Mutating a nanobody against a Thermus thermophilus putative nucleotidyltransferase

Target, the putative nucleotidyltransferase or possibly one domain of it: MATSLDRDKEAVLRALRPYLEGTGTRLFLFGSFARGEGRQASDLDLALLSPVPLKDLMPLLREALEEAPVVRRVDLVDLAEAEPAFRERVLSEGVLWAEF

Starting binder, a 117-residue nanobody (VHH): QVQLAESGGGLVQPGGSLRLSCSASGGIDSFDMMGWYRQAPGKQRELVASILIRGSGGTNYADSVKGRFTISRDNVEKRVYLEMNNLKPEDTAVYYCNAIRGTEAYWGQGTQVTVSS

In silico complex, binder last:
Amino acid sequence: MATSLDRDKEAVLRALRPYLEGTGTRLFLFGSFARGEGRQASDLDLALLSPVPLKDLMPLLREALEEAPVVRRVDLVDLAEAEPAFRERVLSEGVLWAEF
Amino acid sequence: QVQLAESGGGLVQPGGSLRLSCSASGGIDSFDMMGWYRQAPGKQRELVASILIRGSGGTNYADSVKGRFTISRDNVEKRVYLEMNNLKPEDTAVYYCNAIRGTEAYWGQGTQVTVSS
């Protein structure tokens, strides 16, 4: 479990960094893996919080993740566009994976 | 093999203007995104501006350059430009053109911009 998740993390970071480097964007893991409840078949739930607008970039980021060597289905959420309560929950309970 | 070439750097007085240009061997249409980064001595490379090549053509800017710099694309000449106005000493850096295709990033060799009285 941990080794597979670590490999997925590395693949995600490699896919996103070219687009996000230098922007100050933070990437969080949330959902079942962040709560310690993740299973082999669980989706990988990821969220971005960025000081710059990501709206136009999000389709390219999702496409890059689809092409990345990640075995799990990846969901990617832009916290700037999320409901405030959800954003607060991710910021308080999520696991920070990277700051770009 | 992709090669990016920057031009337009130089020495300018505060308040002055410069226009940087970036071209790619084989043109720019195959990229997803292009942009400009800069690196001052002793600092990390930072994003200055970016433009989507594929999709909407949306642009982003670092806060420090908003309202002064403009990134644009010329579809006839197949180039990306950075118009830099009201230049300040803190804009002094090597400016690098950057292009993204999929998960691959390509970098130019850089052009020096120096803002000094």
């Amino acid at each position: 479990m941990a080794t597979s998740l670590d490999r997925d993390k590395e693949a995600v970071l490699r896919a996103l960094r070219p687009y996000l480097e230098g922007t100050g964007t933070r990437l969080f893991l949330f959902g079942s893996f962040a709560r310690g409840e993740g299973r082999q078949a669980s989706d990988l739930d990821l969220a971005l919080l960025s000081p710059v607008p990501l709206k136009d970039l999000m389709p390219l980021l999702r496409e890059a993740l689809e092409e990345a060597p990640v075995v799990r289905r990846v969901d990617l959420v832009d916290l700037a566009e999320a409901e405030p309560a959800f954003r607060e929950r991710v910021l308080s309970e999520g696991v920070l994976w990277a700051e770009f | 093999q992709v090669q990016l070439a920057e031009s337009g750097g130089g020495l300018v007085q505060p308040g002055g203007s410069l226009r940087l240009s970036c071209s790619a061997s084989g043109g720019i249409d195959s990229f997803d995104m292009m942009g400009w980064y800069r690196q001052a001595p002793g600092k990390q490379r930072e994003l200055v501006a970016s433009i989507l090549i594929r999709g909407s053509g949306g642009t982003n800017y670092a806060d420090s350059v908003k309202g002064r710099f403009t990134i644009s694309r010329d579809n006839v000449e197949k180039r990306v430009y950075l118009e830099m106005n009201n230049l300040k000493p803190e804009d002094t850096a090597v400016y690098y053109c950057n292009a993204i295709r999929g998960t691959e990033a390509y970098w130019g060799q850089g052009t020096q911009v120096t803002v000094s009285s």

The site is mostly helical. One helical stretch of the target presents Ala15, Pro18 and Tyr19, followed by a loop bearing Glu21 and Gly22. Another presents Asp56, Leu57, Leu60, Glu63 and Ala64. The nanobody's CDR1 and CDR3 loops meet at target Tyr19, its CDR2 reaches Asp56 and Glu63, and its framework residues Tyr37 and Leu47 lie against the target loop. Residues are numbered sequentially along each chain, with no antibody numbering scheme.

All structures and binding effects here are computed, not measured, and may be mistaken. Each round makes one mutation in the baseline, the best design so far, and is judged against it.

1. I100M, in CDR3, decreases predicted affinity. The binder's Ile100 packs against target Pro18 and Tyr19, whereas the methionine variant has no reliable modelled pose. Both side chains are hydrophobic, so the difference may lie in shape: isoleucine is compact and branched, while methionine is longer and more flexible.

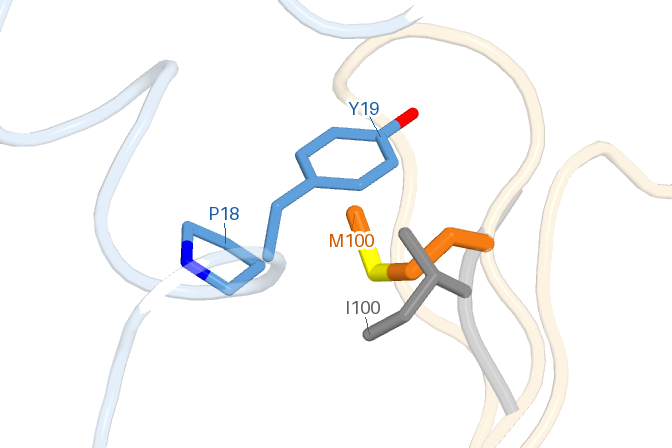
The I100M mutation beside target Pro18 and Tyr19, with the old side chain gray, the new one orange and the target's residues blue. Here and below, any dashes link polar atoms that lie close in one sampled model; a bond that most other predictions lack is treated as absent in the text.

2. L52P, in CDR2, is predicted to be harmful. Binder Leu52 rests against target Asp56, and with proline there the complex cannot be placed with confidence. Proline has less reach, lacks a backbone NH and restricts the backbone, any of which could unsettle this part of CDR2.

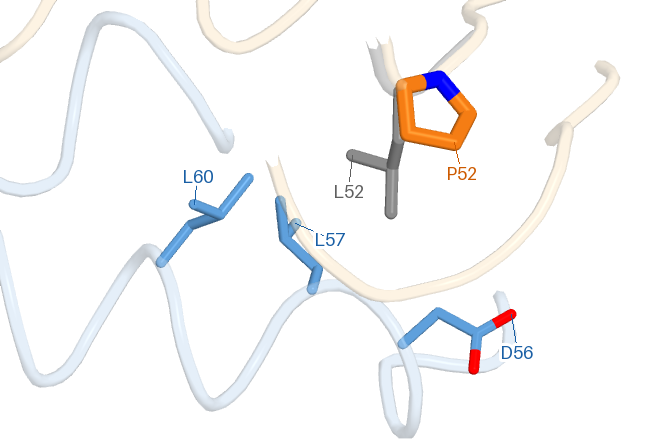
The L52P variant laid onto the earlier design's pose, with target Asp56, Leu57 and Leu60.

3. L52I improves predicted binding. Isoleucine keeps the contact with target Asp56 and adds one with target Leu60, while binder Asp32 now packs against Tyr19 as well as hydrogen bonding to it. Leucine and isoleucine are isomers, so moving the branch closer to the backbone probably gives a better fit against the helix. L52I enters the baseline.

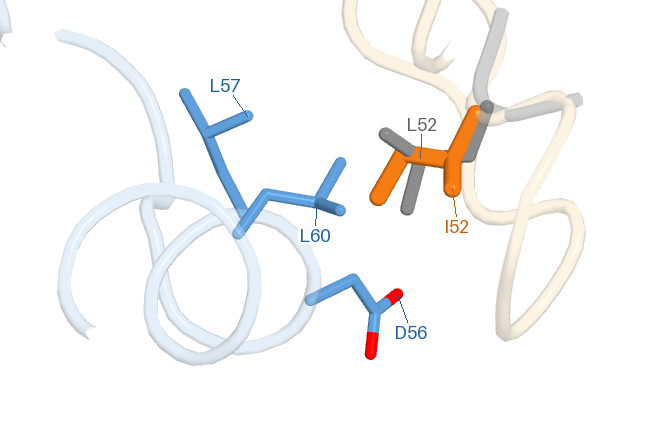
The L52I mutation with target Asp56, Leu57 and Leu60.

4. G58I, in CDR2, is far inferior by the score. Binder Gly58 only grazes target Asp56, and the isoleucine variant yields no trustworthy pose. A bulky, wholly nonpolar side chain may be a poor neighbor for that carboxylate, since it could displace water without offering a hydrogen bond in return.

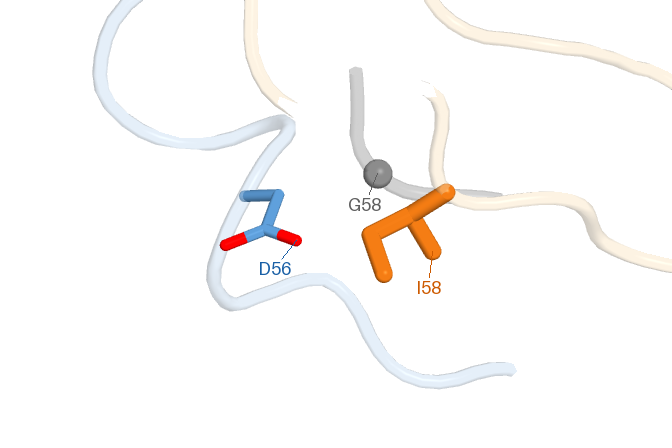
The G58I mutation beside target Asp56.

5. With M33Y, in CDR1, predicted affinity decreases sharply. The binder's Met33 lies against target Tyr19, and the variant's pose is too uncertain to read contacts from. Methionine can bend around an aromatic ring, whereas a broad, rigid tyrosine may not fit the same space.

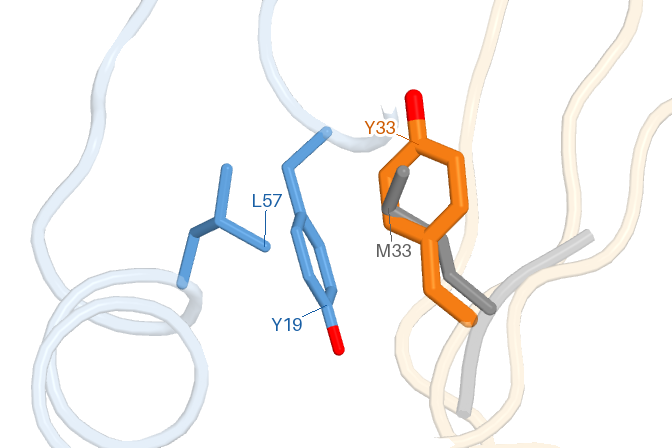
The M33Y mutation with target Tyr19 and Leu57.

6. D32N, in CDR1, is predicted to be helpful. Like the aspartate, Asn32 hydrogen bonds to target Tyr19 and packs against Tyr19 and Leu60; elsewhere, binder Thr103 gains a contact with target Ala64. The amide keeps nearly the same shape without the negative charge, which plausibly suits a spot beside a leucine and near the target's acidic Glu63. D32N joins L52I in the baseline.

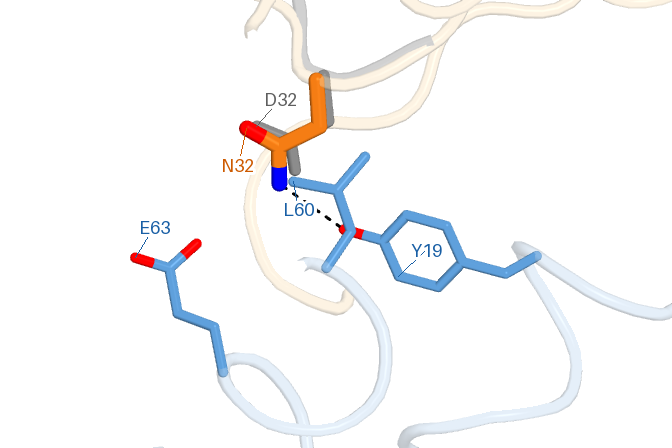
The D32N mutation with target Tyr19, Leu60 and Glu63.

7. T103I, in CDR3, leaves predicted binding essentially unchanged. Isoleucine touches target Ala15 and Ala64 just as threonine does, and binder Ile52 picks up a contact with target Leu57. The threonine hydroxyl appears dispensable against these alanines, but extra hydrophobic bulk earns nothing clear. The baseline keeps Thr103.

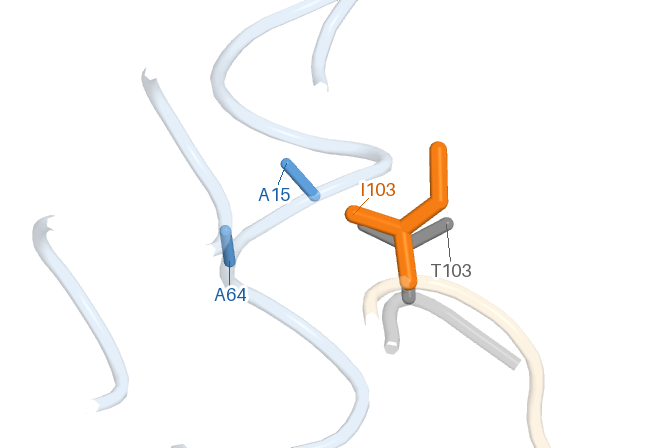
The T103I mutation with target Ala15 and Ala64.

8. T103M is predicted to be harmless, though no real improvement. Methionine still packs against target Ala15 and trades Ala64 for Ala68. With three different side chains faring about equally, this alanine-lined patch seems permissive about shape. Thr103 again stays.

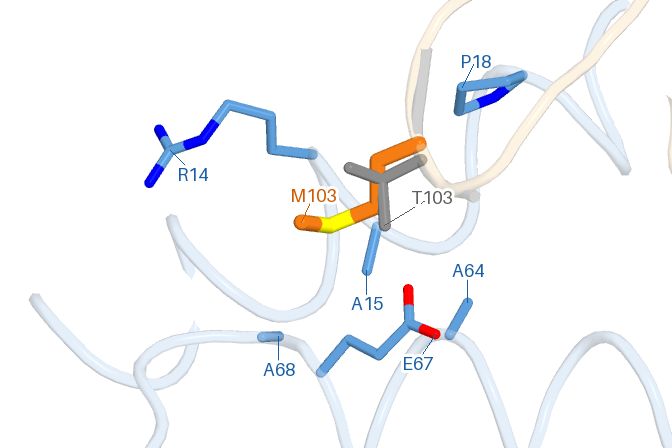
The T103M mutation with target Arg14, Ala15, Pro18, Ala64, Glu67 and Ala68.

9. Predicted binding is greatly reduced by I52E. The binder's Ile52 packs against target Asp56 and Leu60, but no dependable pose emerges with glutamate. In the baseline arrangement, its negative charge would sit beside another carboxylate and a hydrophobic side chain, so repulsion and the cost of shedding water are both likely explanations.

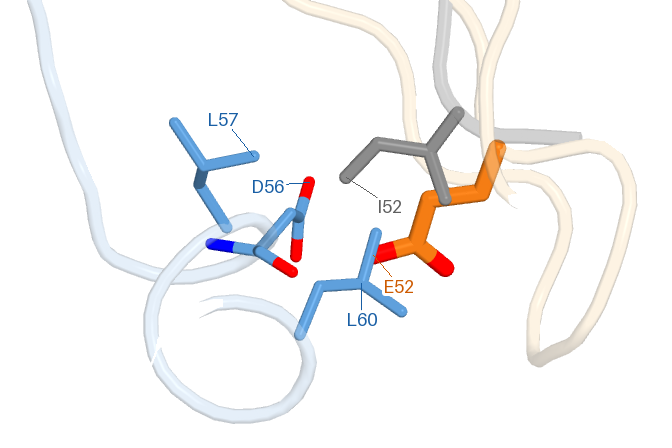
The I52E mutation with target Asp56, Leu57 and Leu60.

10. I100F causes a large decrease in predicted affinity. Where isoleucine fits against target Pro18 and Tyr19, phenylalanine leaves the placement of the binder uncertain. Aromatic rings often stack well on proline and tyrosine, but they need room to do so. Together with round 1, this suggests a snug space that favors a compact side chain.

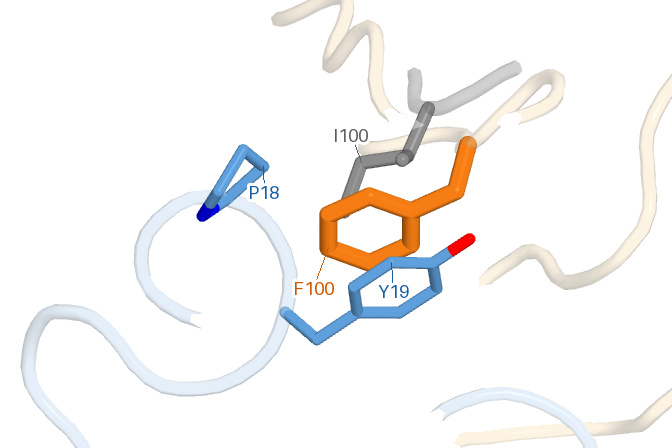
The I100F mutation with target Pro18 and Tyr19.

11. R54M, in CDR2, is inferior by the score. Binder Arg54 forms a salt bridge with target Glu63, while methionine merely brushes target Leu60. Methionine retains much of arginine's length and flexibility but none of its charge, so the lost ion pair is the likely cost.

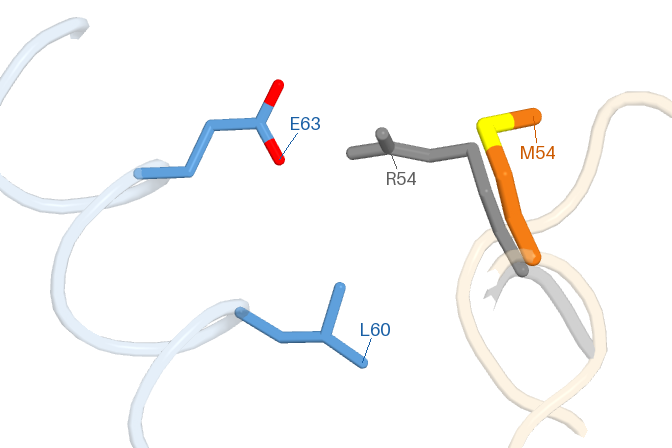
The R54M mutation with target Leu60 and Glu63.

12. S56Y, also in CDR2, reduces predicted binding. The binder's Ser56 hydrogen bonds to the target's Asp56 and packs against it, whereas tyrosine makes no consistent contact with the target. Both carry a hydroxyl, but tyrosine holds it much farther from the backbone, probably too far out to meet the same carboxylate.

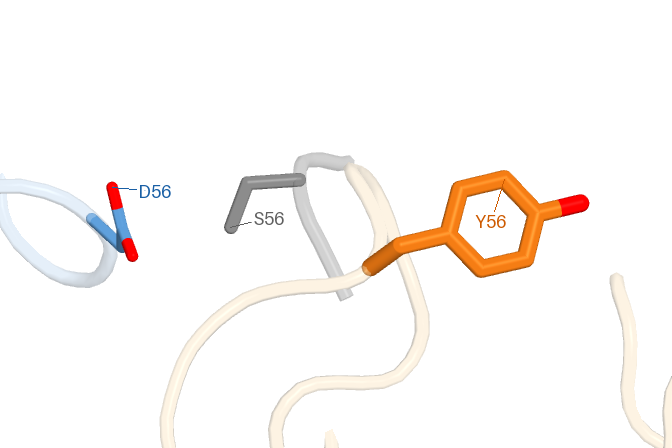
The binder's S56Y mutation beside target Asp56.

13. With G58Q, predicted binding is about the same. In place of glycine's glancing contact with target Asp56, glutamine hydrogen bonds to the backbone of target Pro53, and binder Ile52 gains a contact with Leu57. The position can evidently hold a polar side chain, though the cost of ordering a long, flexible one may cancel the new bond. The baseline retains Gly58.

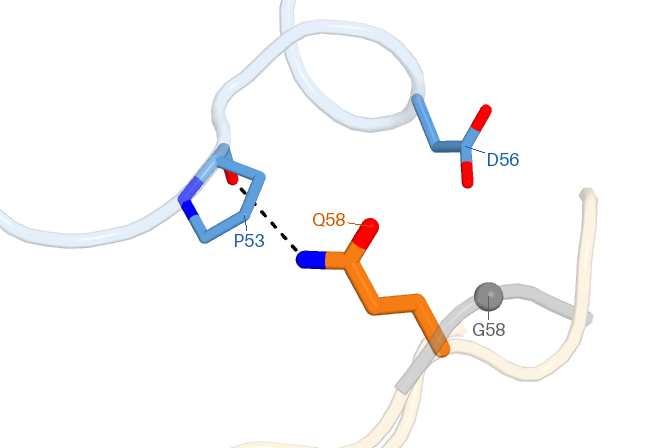
The G58Q mutation with target Pro53 and Asp56.

14. N32Y is predicted to be harmful. Tyrosine preserves the packing against target Tyr19 and Leu60 but loses asparagine's hydrogen bond to Tyr19. Both aspartate and asparagine make that bond, which suggests that this position needs a short polar side chain and that a larger packing surface is no substitute.

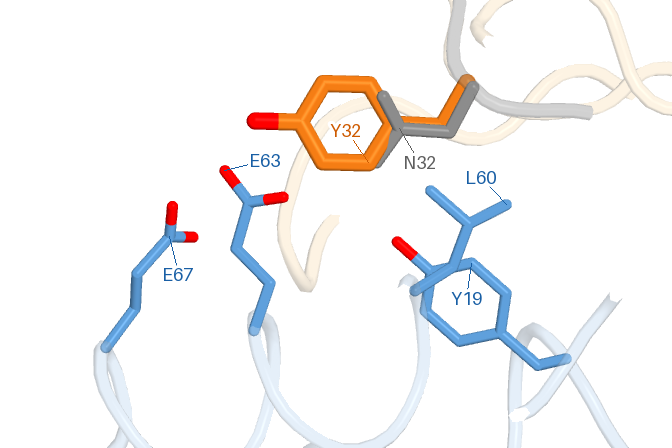
The N32Y mutation with target Tyr19, Leu60, Glu63 and Glu67.

15. Predicted affinity increases with G58T. Threonine hydrogen bonds to target Asp56 and packs against it, where glycine hardly made contact. Compare the isoleucine of round 4: both branch next to the backbone, but threonine is smaller and offers the carboxylate a hydroxyl, which probably explains their different outcomes. G58T is carried forward with L52I and D32N.

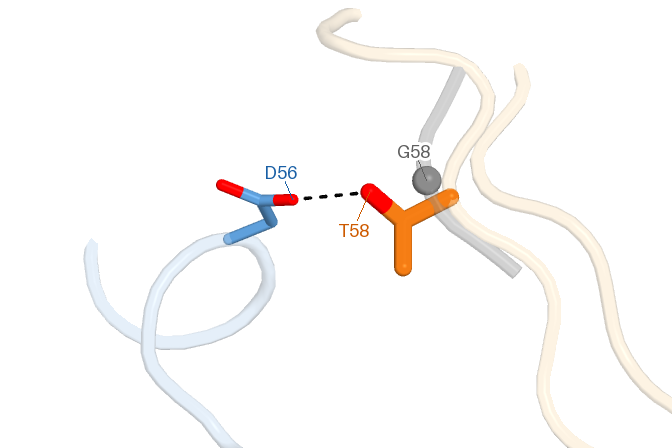
The G58T mutation beside target Asp56.

16. I52M greatly reduces predicted binding. In the current baseline, binder Ile52 packs against target Asp56 and Leu57; methionine keeps both and also reaches Leu60. The contacts therefore do not explain the loss. Isoleucine's rigid shape may matter to the loop, and touching more residues need not mean fitting better.

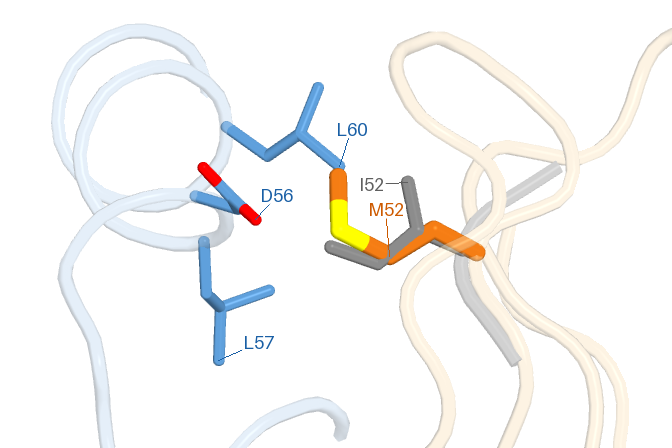
The I52M mutation with target Asp56, Leu57 and Leu60.

17. R54F is far inferior by the score. The binder's salt bridge to target Glu63 disappears, and phenylalanine only skims target Leu60. As in round 11, a hydrophobic replacement finds little to pack against. The larger penalty here may reflect the difficulty of accommodating a rigid ring, although the contacts do not distinguish the two cases.

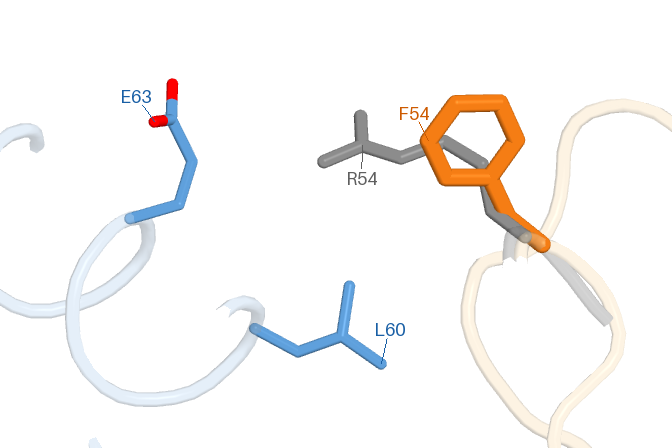
The R54F mutation with target Leu60 and Glu63.

The best design overall is the one from round 15, carrying D32N, L52I and G58T. It is far superior to the starting nanobody by the score, and its interface is predicted with confidence.

Final sequence: QVQLAESGGGLVQPGGSLRLSCSASGGIDSFNMMGWYRQAPGKQRELVASIIIRGSGTTNYADSVKGRFTISRDNVEKRVYLEMNNLKPEDTAVYYCNAIRGTEAYWGQGTQVTVSS

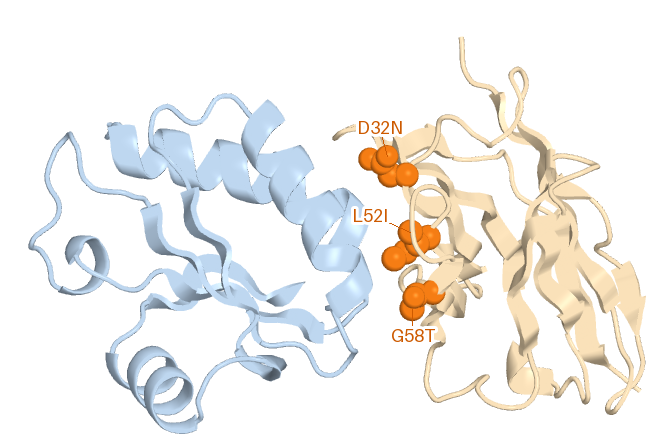
The whole final complex, with the target pale blue, the binder pale orange and the side chains that differ from the start shown as orange spheres.

Around target Tyr19, the predictions favor a close fit without added bulk. Binder position 32 does best with a short, neutral hydrogen-bonding side chain, asparagine. Position 33 prefers flexible methionine to tyrosine, and position 100 prefers compact isoleucine against Pro18 and Tyr19. The backbone of binder Gly102 supplies another hydrogen bond to Tyr19, while position 103 accepts threonine, isoleucine or methionine about equally.

Along the other helical stretch, the predictions favor small hydroxyl side chains at binder positions 56 and 58, serine and threonine, to hydrogen bond with target Asp56. They also favor isoleucine at 52 against Asp56 and Leu57, and arginine at 54 to pair with Glu63. The framework completes the modelled interface, with Tyr37 bonding to the backbone of target Glu21, Leu47 on Gly22 and Asn60 on Val52, though these positions go untested.

The predictions argue against introducing aromatic rings at binder positions 32, 33, 54, 56 and 100, or methionine at 52, 54 and 100. They also disfavor proline or glutamate at 52 and isoleucine at 58. What they reward is well-fitted hydrophobic packing, with polar partners of the right length for the target's tyrosine and acidic side chains.